Designing a nanobody against MSS4

The target is the guanine nucleotide exchange factor MSS4 from Saccharomycetaceae.

Target sequence: MRAQCAFPGCHSAIIEITEPRTAQLPPDALESFQLMQRPDSKLGQFVIVDDVWDFDNIGVSKDLPNQSKPIEVSFNWNNKHYSVDRCIKYLICADCDRGPIGVVVHTKENQQLYILSLDSTSSK

Starting nanobody, numbered sequentially along the chain: QVQLVESGGGLVQAGGSLRLSCAASGLISDIDSVGWFRQAPGKEREFVAAILEGFPPNYADSVKGRFTISRDNSKNTQYLQMNSLKPEDTAVYYCAAVRGGRVLREHNVDYWGQGTQVTVSS

Here is the predicted structure of the unmutated complex.
């Protein structure tokens, strides 16, 4: 099963969805990250990798400006706990440039993670 | 339009070193993803190394620890430092570039160089 661009006429293959890559994030994470949401999608599941080169096809935005409010998102992934320190960039579809479908974050644990929303993509 | 010109290839003995350069010219302001591929005679072209601006570089397993990719934005040139060369590193090396912040993959390369030959003798 693969995450794909959900926009009509695109269907770019983004990344394989595997159990080690998936995580459940808090219910408000999609809004906190300011990500697009597919209509009627409320899975709360995300794909997480620690290497941007793990994506089959992905684009990144330019650096985001400093945020005036803290991002209050924490989660467990691969038996470790993470808390978002800041969002650095958006993830976007490489083929159609639409999104945002995910974020590049720096965590308080000093790790850079790439978090793709499964509520912003499709899985065909 | 963008042109990529490789240089620095040649003949070297096993265990030796070479440094490849790839100079970019033309409309290059939005090229954030660059890299190298190589093709040995009778084989498919394979990934070697890539840089996406702002991220750690990526390397093929066969070259990790021996090759280092770098970029000098003031000269619009990327480099591939190849150390501890082996006969299996013999190939034509191609510079590649992709517009925007896309992760470089062979299928999404926008611009290719013409290639430079690297030959590693035993």
């Amino acid at each position: 099963m693969r995450a794909q661009c959900a926009f009509p006429g695109c269907h770019s293959a983004i990344i394989e969805i595997t159990e080690p890559r998936t995580a459940q994030l808090p219910p408000d994470a999609l809004e906190s990250f300011q990500l697009m949401q597919r209509p009627d999608s409320k899975l709360g599941q995300f794909v997480i990798v620690d290497d941007v080169w793990d994506f089959d096809n992905i684009g990144v935005s330019k650096d985001l400006p400093n945020q005036s409010k803290p991002i209050e998102v924490s989660f467990n992934w691969n038996n470790k706990h993470y808390s978002v320190d800041r969002c650095i960039k958006y993830l976007i579809c490489a083929d159609c440039d639409r999104g945002p479908i995910g974020v590049v974050v720096h965590t308080k644990e000093n790790q850079q993670l790439y978090i793709l929303s499964l509520d912003s993509t499709s899985s065909k | 339009q963008v042109q990529l010109v490789e240089s620095g290839g040649g003949l070297v003995q096993a265990g030796g070193s070479l440094r490849l350069s790839c100079a970019a010219s033309g409309l290059i302001s939005d090229i954030d993803s660059v890299g190298w591929f190589r093709q040995a005679p009778g084989k498919e072209r394979e990934f070697v190394a890539a840089i996406l601006e702002g991220f750690p570089p990526n390397y093929a397993d066969s070259v990790k620890g021996r090759f280092t990719i770098s970029r000098d934005n003031s000269k619009n040139t990327q480099y591939l430092q190849m150390n501890s060369l082996k006969p299996e590193d013999t190939a034509v090396y191609y510079c590649a570039a992709v517009r925007g912040g896309r992760v470089l993959r062979e299928h999404n390369v926008d611009y290719w160089g013409q290639g430079t030959q690297v030959t590693v003798s035993s």

Every structure here, and every gain, loss or tie in binding, is a computed estimate rather than a measurement.

Round 1. Leu104, in the nanobody's CDR3 loop, only grazes the target's Trp53. What does L104D do?

Result: It is predicted to weaken binding greatly, and the starting design remains the lead. No reliable bound structure emerges. So slight a contact hardly explains this; perhaps the leucine supports the loop's shape in a way a charged aspartate cannot.

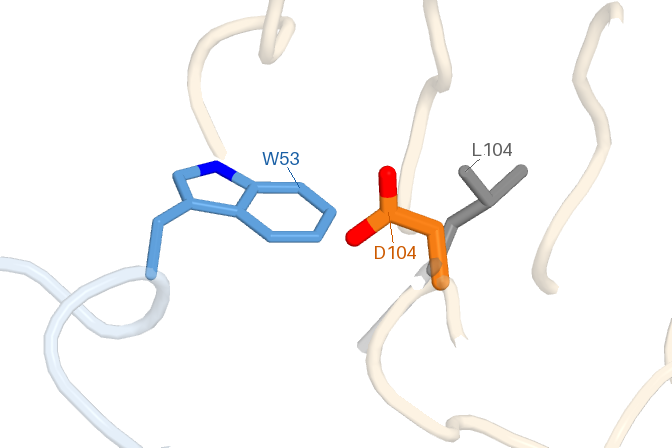
L104D beside target Trp53, with the old side chain gray, the new one orange and target residues blue. Only one of the repeated predictions is pictured each time, with dashes for its possible hydrogen bonds; the text follows the consensus of the predictions, so the two can differ.

Round 2. Asn108 in CDR3 brushes the target's Asn57. How does N108R fare?

Result: The mutant is expected to be a stronger binder and becomes the current lead. Arg108 forms a salt bridge with target Asp95, probably because its long, positive side chain reaches an acid that asparagine leaves unused.

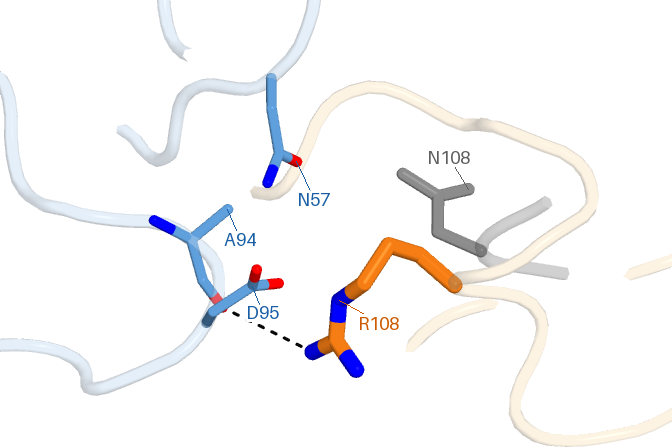
N108R with target Asn57, Ala94 and Asp95.

Round 3. The binder's Arg108 now pairs with target Asp95. What follows from R108K?

Result: It ranks worse, so arginine stays. Lysine also bridges to Asp95, which suggests that charge alone is insufficient and that arginine's broader guanidinium group fits better.

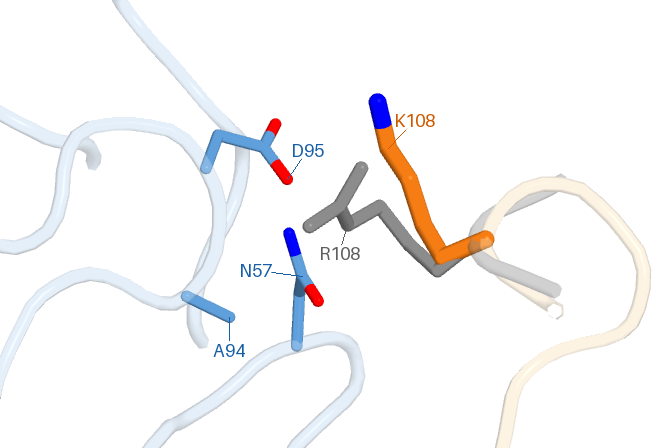
R108K with target Asn57, Ala94 and Asp95.

Round 4. Arg105 in CDR3 hydrogen-bonds to the backbone of target Trp53, Phe55 and Asp56. What is the effect of R105I?

Result: The mutation is predicted to impair binding and is dropped. Ile105 rests against target Asn57, and binder Arg108 gains packing on Asp95, but these apparently cannot replace the lost hydrogen bonds.

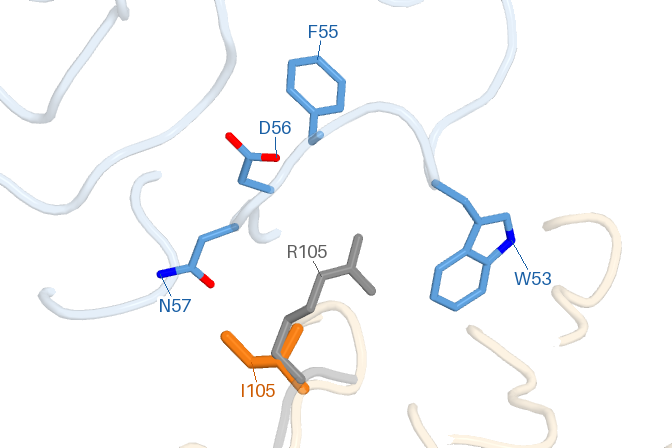
R105I with target Trp53, Phe55, Asp56 and Asn57.

Round 5. R108F puts an aromatic ring in place of the binder arginine that bridges to target Asp95. How does it compare?

Result: A weaker binder is expected, and the lead is unchanged. The ring lies against target Asn57, Ala94 and Asp95, but nonpolar contact seems a poor trade for a salt bridge on this polar patch.

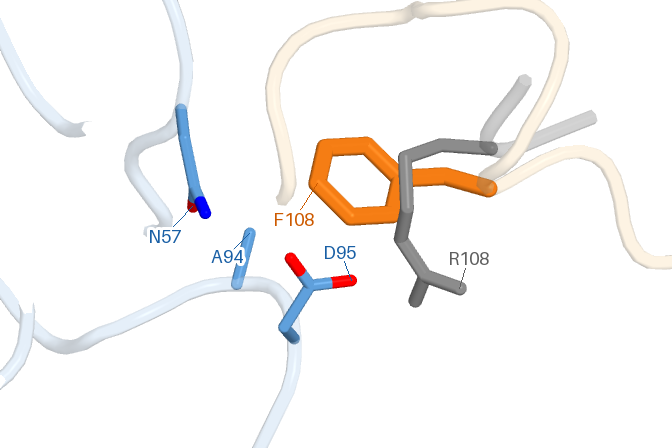
R108F with target Asn57, Ala94 and Asp95.

Round 6. What happens with R105S, which gives the binder a small polar residue where arginine bonds to the backbone of target Trp53, Phe55 and Asp56?

Result: It ranks worse, and Arg105 is retained. Serine makes no consistent contact with the target, most likely because it is too short to reach.

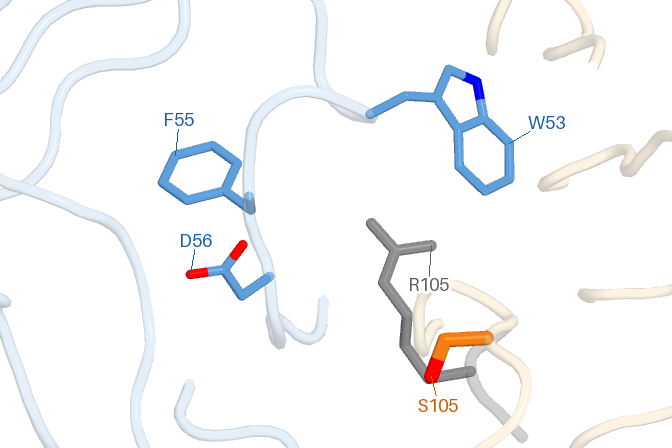
R105S with target Trp53, Phe55 and Asp56.

Round 7. In CDR3, Gly101 and Val103 make backbone-to-backbone hydrogen bonds with target Val60 and Ile58, respectively, and Val103 packs against Trp53, Asn57 and Ile58. What does G101L+V103L do?

Result: The pair is predicted to strengthen binding and joins the lead. Both backbone bonds survive. Leu101 adds contact with target Val60 and Lys62, while Leu103 sits against Val52, Trp53, Phe55 and Ile58. Fuller hydrophobic packing is a plausible cause, though neither mutation can be credited alone.

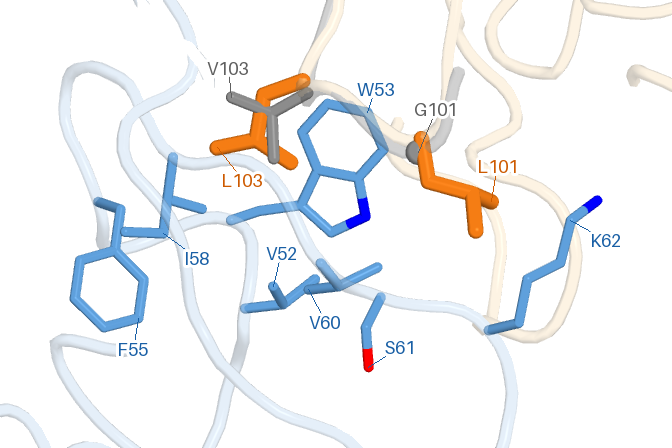
G101L+V103L with target Val52, Trp53, Phe55, Ile58, Val60, Ser61 and Lys62.

Round 8. In the current lead, Arg108 bridges to target Asp95 and also hydrogen-bonds to Asn57 and the Ala94 backbone. How does R108K fare in this setting?

Result: Again it is predicted to weaken binding and is set aside. Lysine keeps only the salt bridge, supporting the idea that arginine's ability to engage several partners matters.

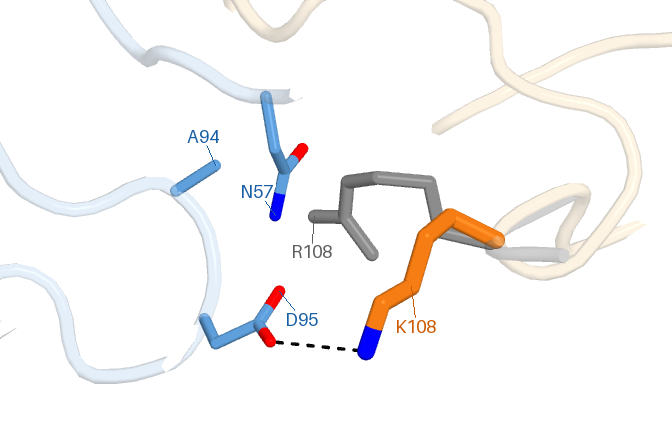
R108K with target Asn57, Ala94 and Asp95.

Round 9. Binder Leu101 bonds to the backbone of target Val60 and touches Val60 and Lys62. What comes of swapping it for its isomer, L101I?

Result: The design ranks far worse, so leucine remains. Ile101 keeps both interactions with Val60 and loses Lys62, a small change for so large a drop. Branching close to the backbone may strain this part of the loop.

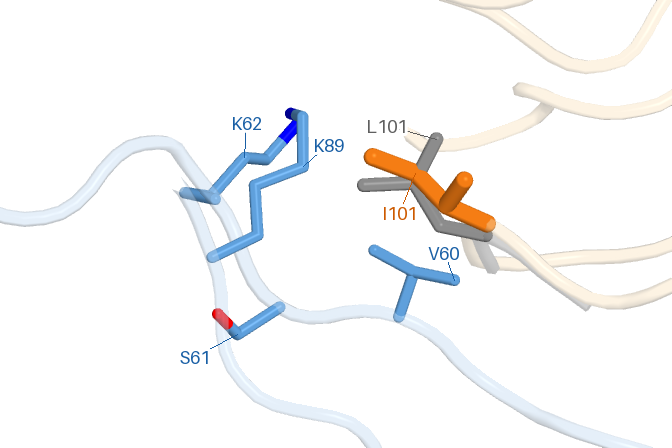
L101I with target Val60, Ser61, Lys62 and Lys89.

Round 10. Asn58 in the binder's CDR2 lies against target Trp53. What does N58Y change?

Result: Predicted binding is about the same, and the lead keeps asparagine. Tyrosine also packs on Trp53, but binder Leu52 loses contact with target Val52 and Trp53, and binder Pro56 loses its backbone hydrogen bond to Trp53. Those losses may offset any benefit of the ring.

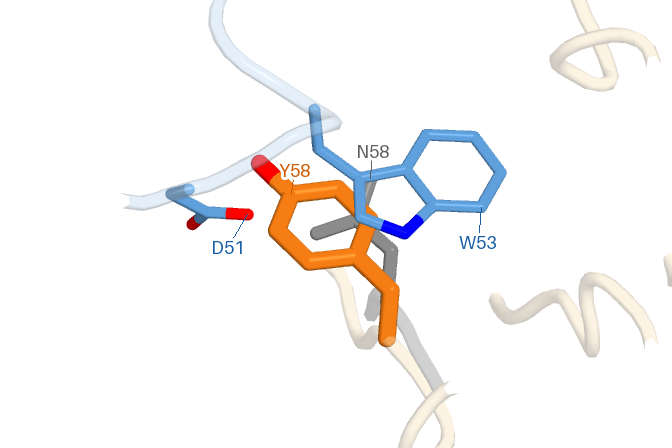
N58Y with target Asp51 and Trp53.

Round 11. The binder's Phe55, in CDR2, nestles against target Val52, Val60, Lys89 and Tyr114. How does F55K fare?

Result: It is expected to be a much weaker binder and is discarded. The complex can no longer be modelled with confidence. Lysine probably removes a hydrophobic anchor while bringing positive charge close to target Lys89.

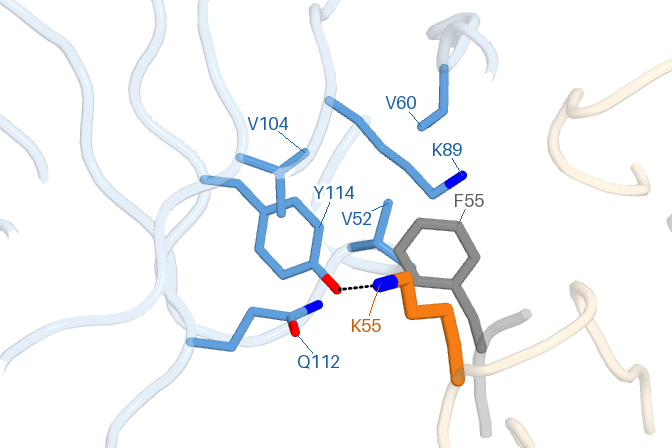
F55K with target Val52, Val60, Lys89, Val104, Gln112 and Tyr114.

Round 12. His107 in CDR3 makes only glancing contact with target Asn57. What is the effect of H107Y?

Result: The mutation is predicted to improve binding and is carried forward. Tyr107 both packs against and hydrogen-bonds to target Asn57 and Asp95, presumably helped by its longer reach. Meanwhile, binder Leu101 loses contact with Lys62, and binder Arg105 loses its bond to the Trp53 backbone.

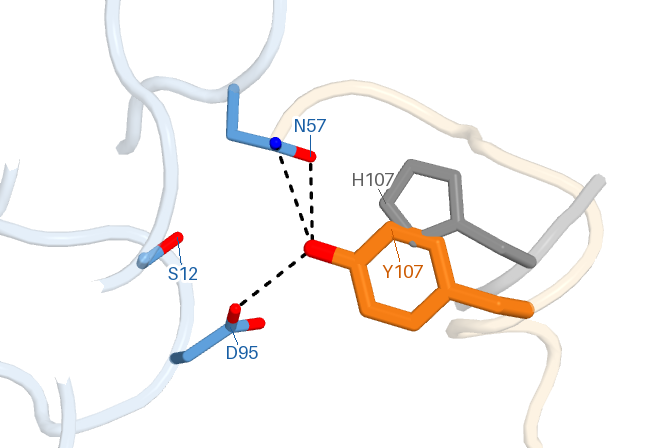
H107Y with target Ser12, Asn57 and Asp95.

Round 13. Binder Arg105 still bonds to the backbone of target Phe55 and Asp56. What does R105H do?

Result: It ranks worse and is not adopted. Histidine holds only the Asp56 bond, and binder Leu103 loses contact with target Val52. Like isoleucine and serine, it seems to lack the length and multiple donors needed to span this stretch of backbone.

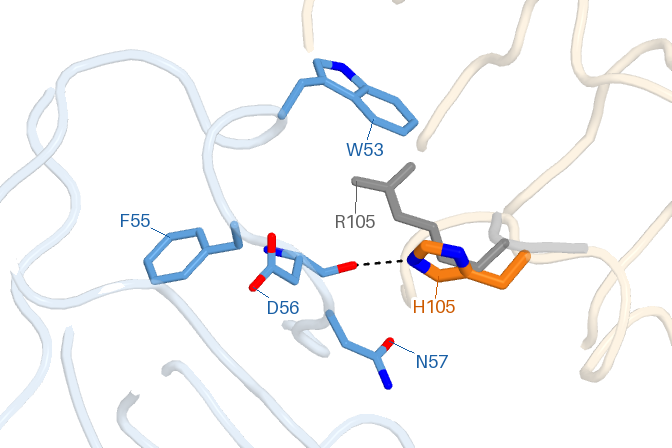
R105H with target Trp53, Phe55, Asp56 and Asn57.

Round 14. Binder Leu101 now contacts only target Val60, through packing and the backbone bond. How does L101S compare?

Result: A stronger binder is expected, and this becomes the current lead. Serine preserves both interactions, although binder Leu52 loses contact with target Val52 and Trp53. The contacts do not explain the gain. A small, polar side chain may simply suit the loop better than leucine or isoleucine.

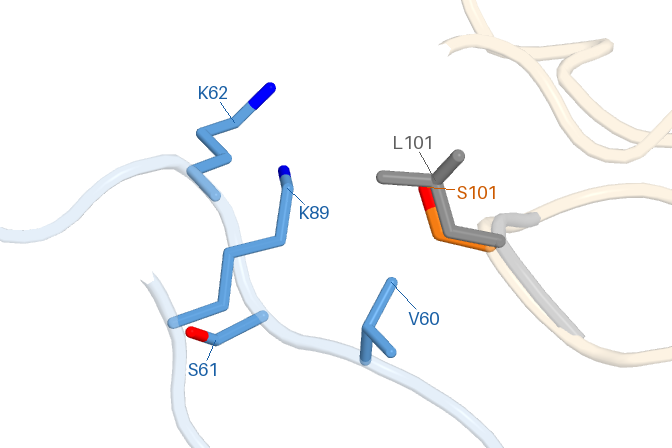
L101S with target Val60, Ser61, Lys62 and Lys89.

Round 15. Arg102 in CDR3 packs on target Ala94, hydrogen-bonds to its backbone and forms a salt bridge with Asp97. What follows from R102L?

Result: It is predicted to impair binding severely, so Arg102 stays. Leucine retains only the packing on Ala94. Binder Leu52 regains contact with Trp53, but losing both polar links likely outweighs that.

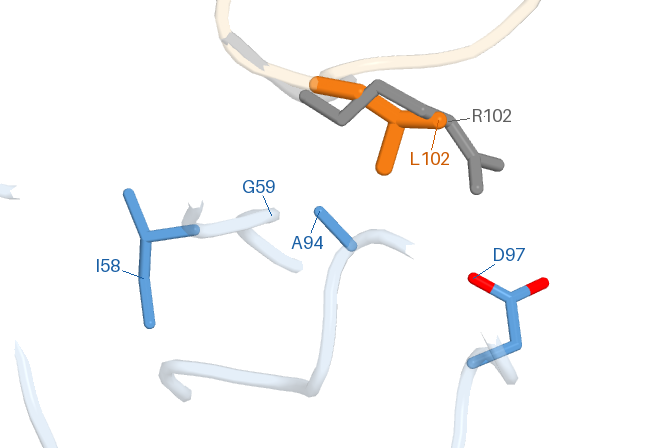
R102L with target Ile58, Gly59, Ala94 and Asp97.

Round 16. Ala50 in CDR2 sits against target Trp53. What happens with A50Y?

Result: The design ranks far worse, leaving the lead as it was. No dependable binding arrangement is found, perhaps because a space that fits a methyl group cannot hold a ring without displacing Trp53.

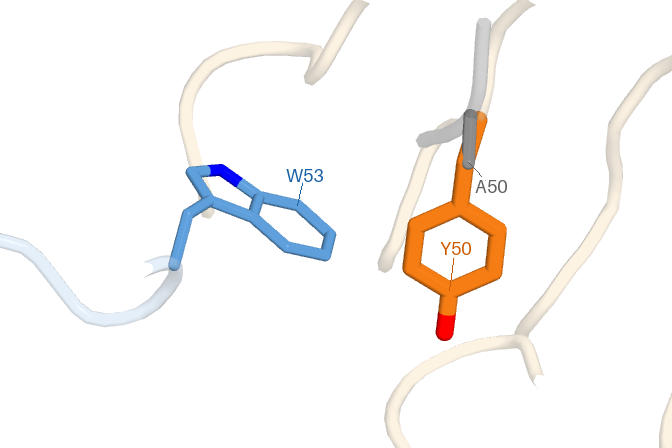
A50Y with target Trp53.

The best design overall is the lead from round 14, carrying G101S+V103L+H107Y+N108R. It ranks far better than the starting nanobody, and its interface is predicted with confidence.

Final sequence: QVQLVESGGGLVQAGGSLRLSCAASGLISDIDSVGWFRQAPGKEREFVAAILEGFPPNYADSVKGRFTISRDNSKNTQYLQMNSLKPEDTAVYYCAAVRGSRLLREYRVDYWGQGTQVTVSS

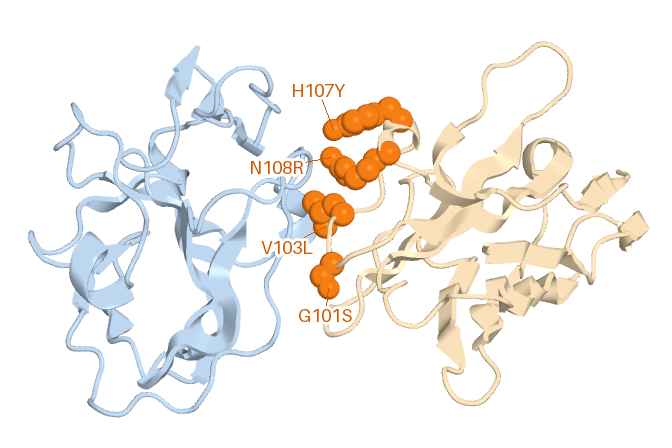
The final complex, with the target pale blue, the binder pale orange and side chains that differ from the start as orange spheres.

The predictions favor a binder that covers the target's hydrophobic patch around Val52, Trp53 and Val60. Binder Phe55 supplies an aromatic ring, small Ala50 lies against Trp53 alongside Pro56 and Asn58, and Leu103 adds aliphatic packing, though it was never tested alone. Binder positions 101 and 103 pair backbone to backbone with target Val60 and Ile58, with serine the preferred residue tried at 101.

On the polar side, the predictions favor three binder arginines: Arg102 for target Asp97, Arg105 for the backbone of target Phe55 and Asp56, and Arg108 for target Asp95 and Asn57, which binder Tyr107 also engages. They argue against replacing these arginines, even with lysine at 108, and against bulk at binder position 50, lysine at 55, isoleucine at 101 and aspartate at 104.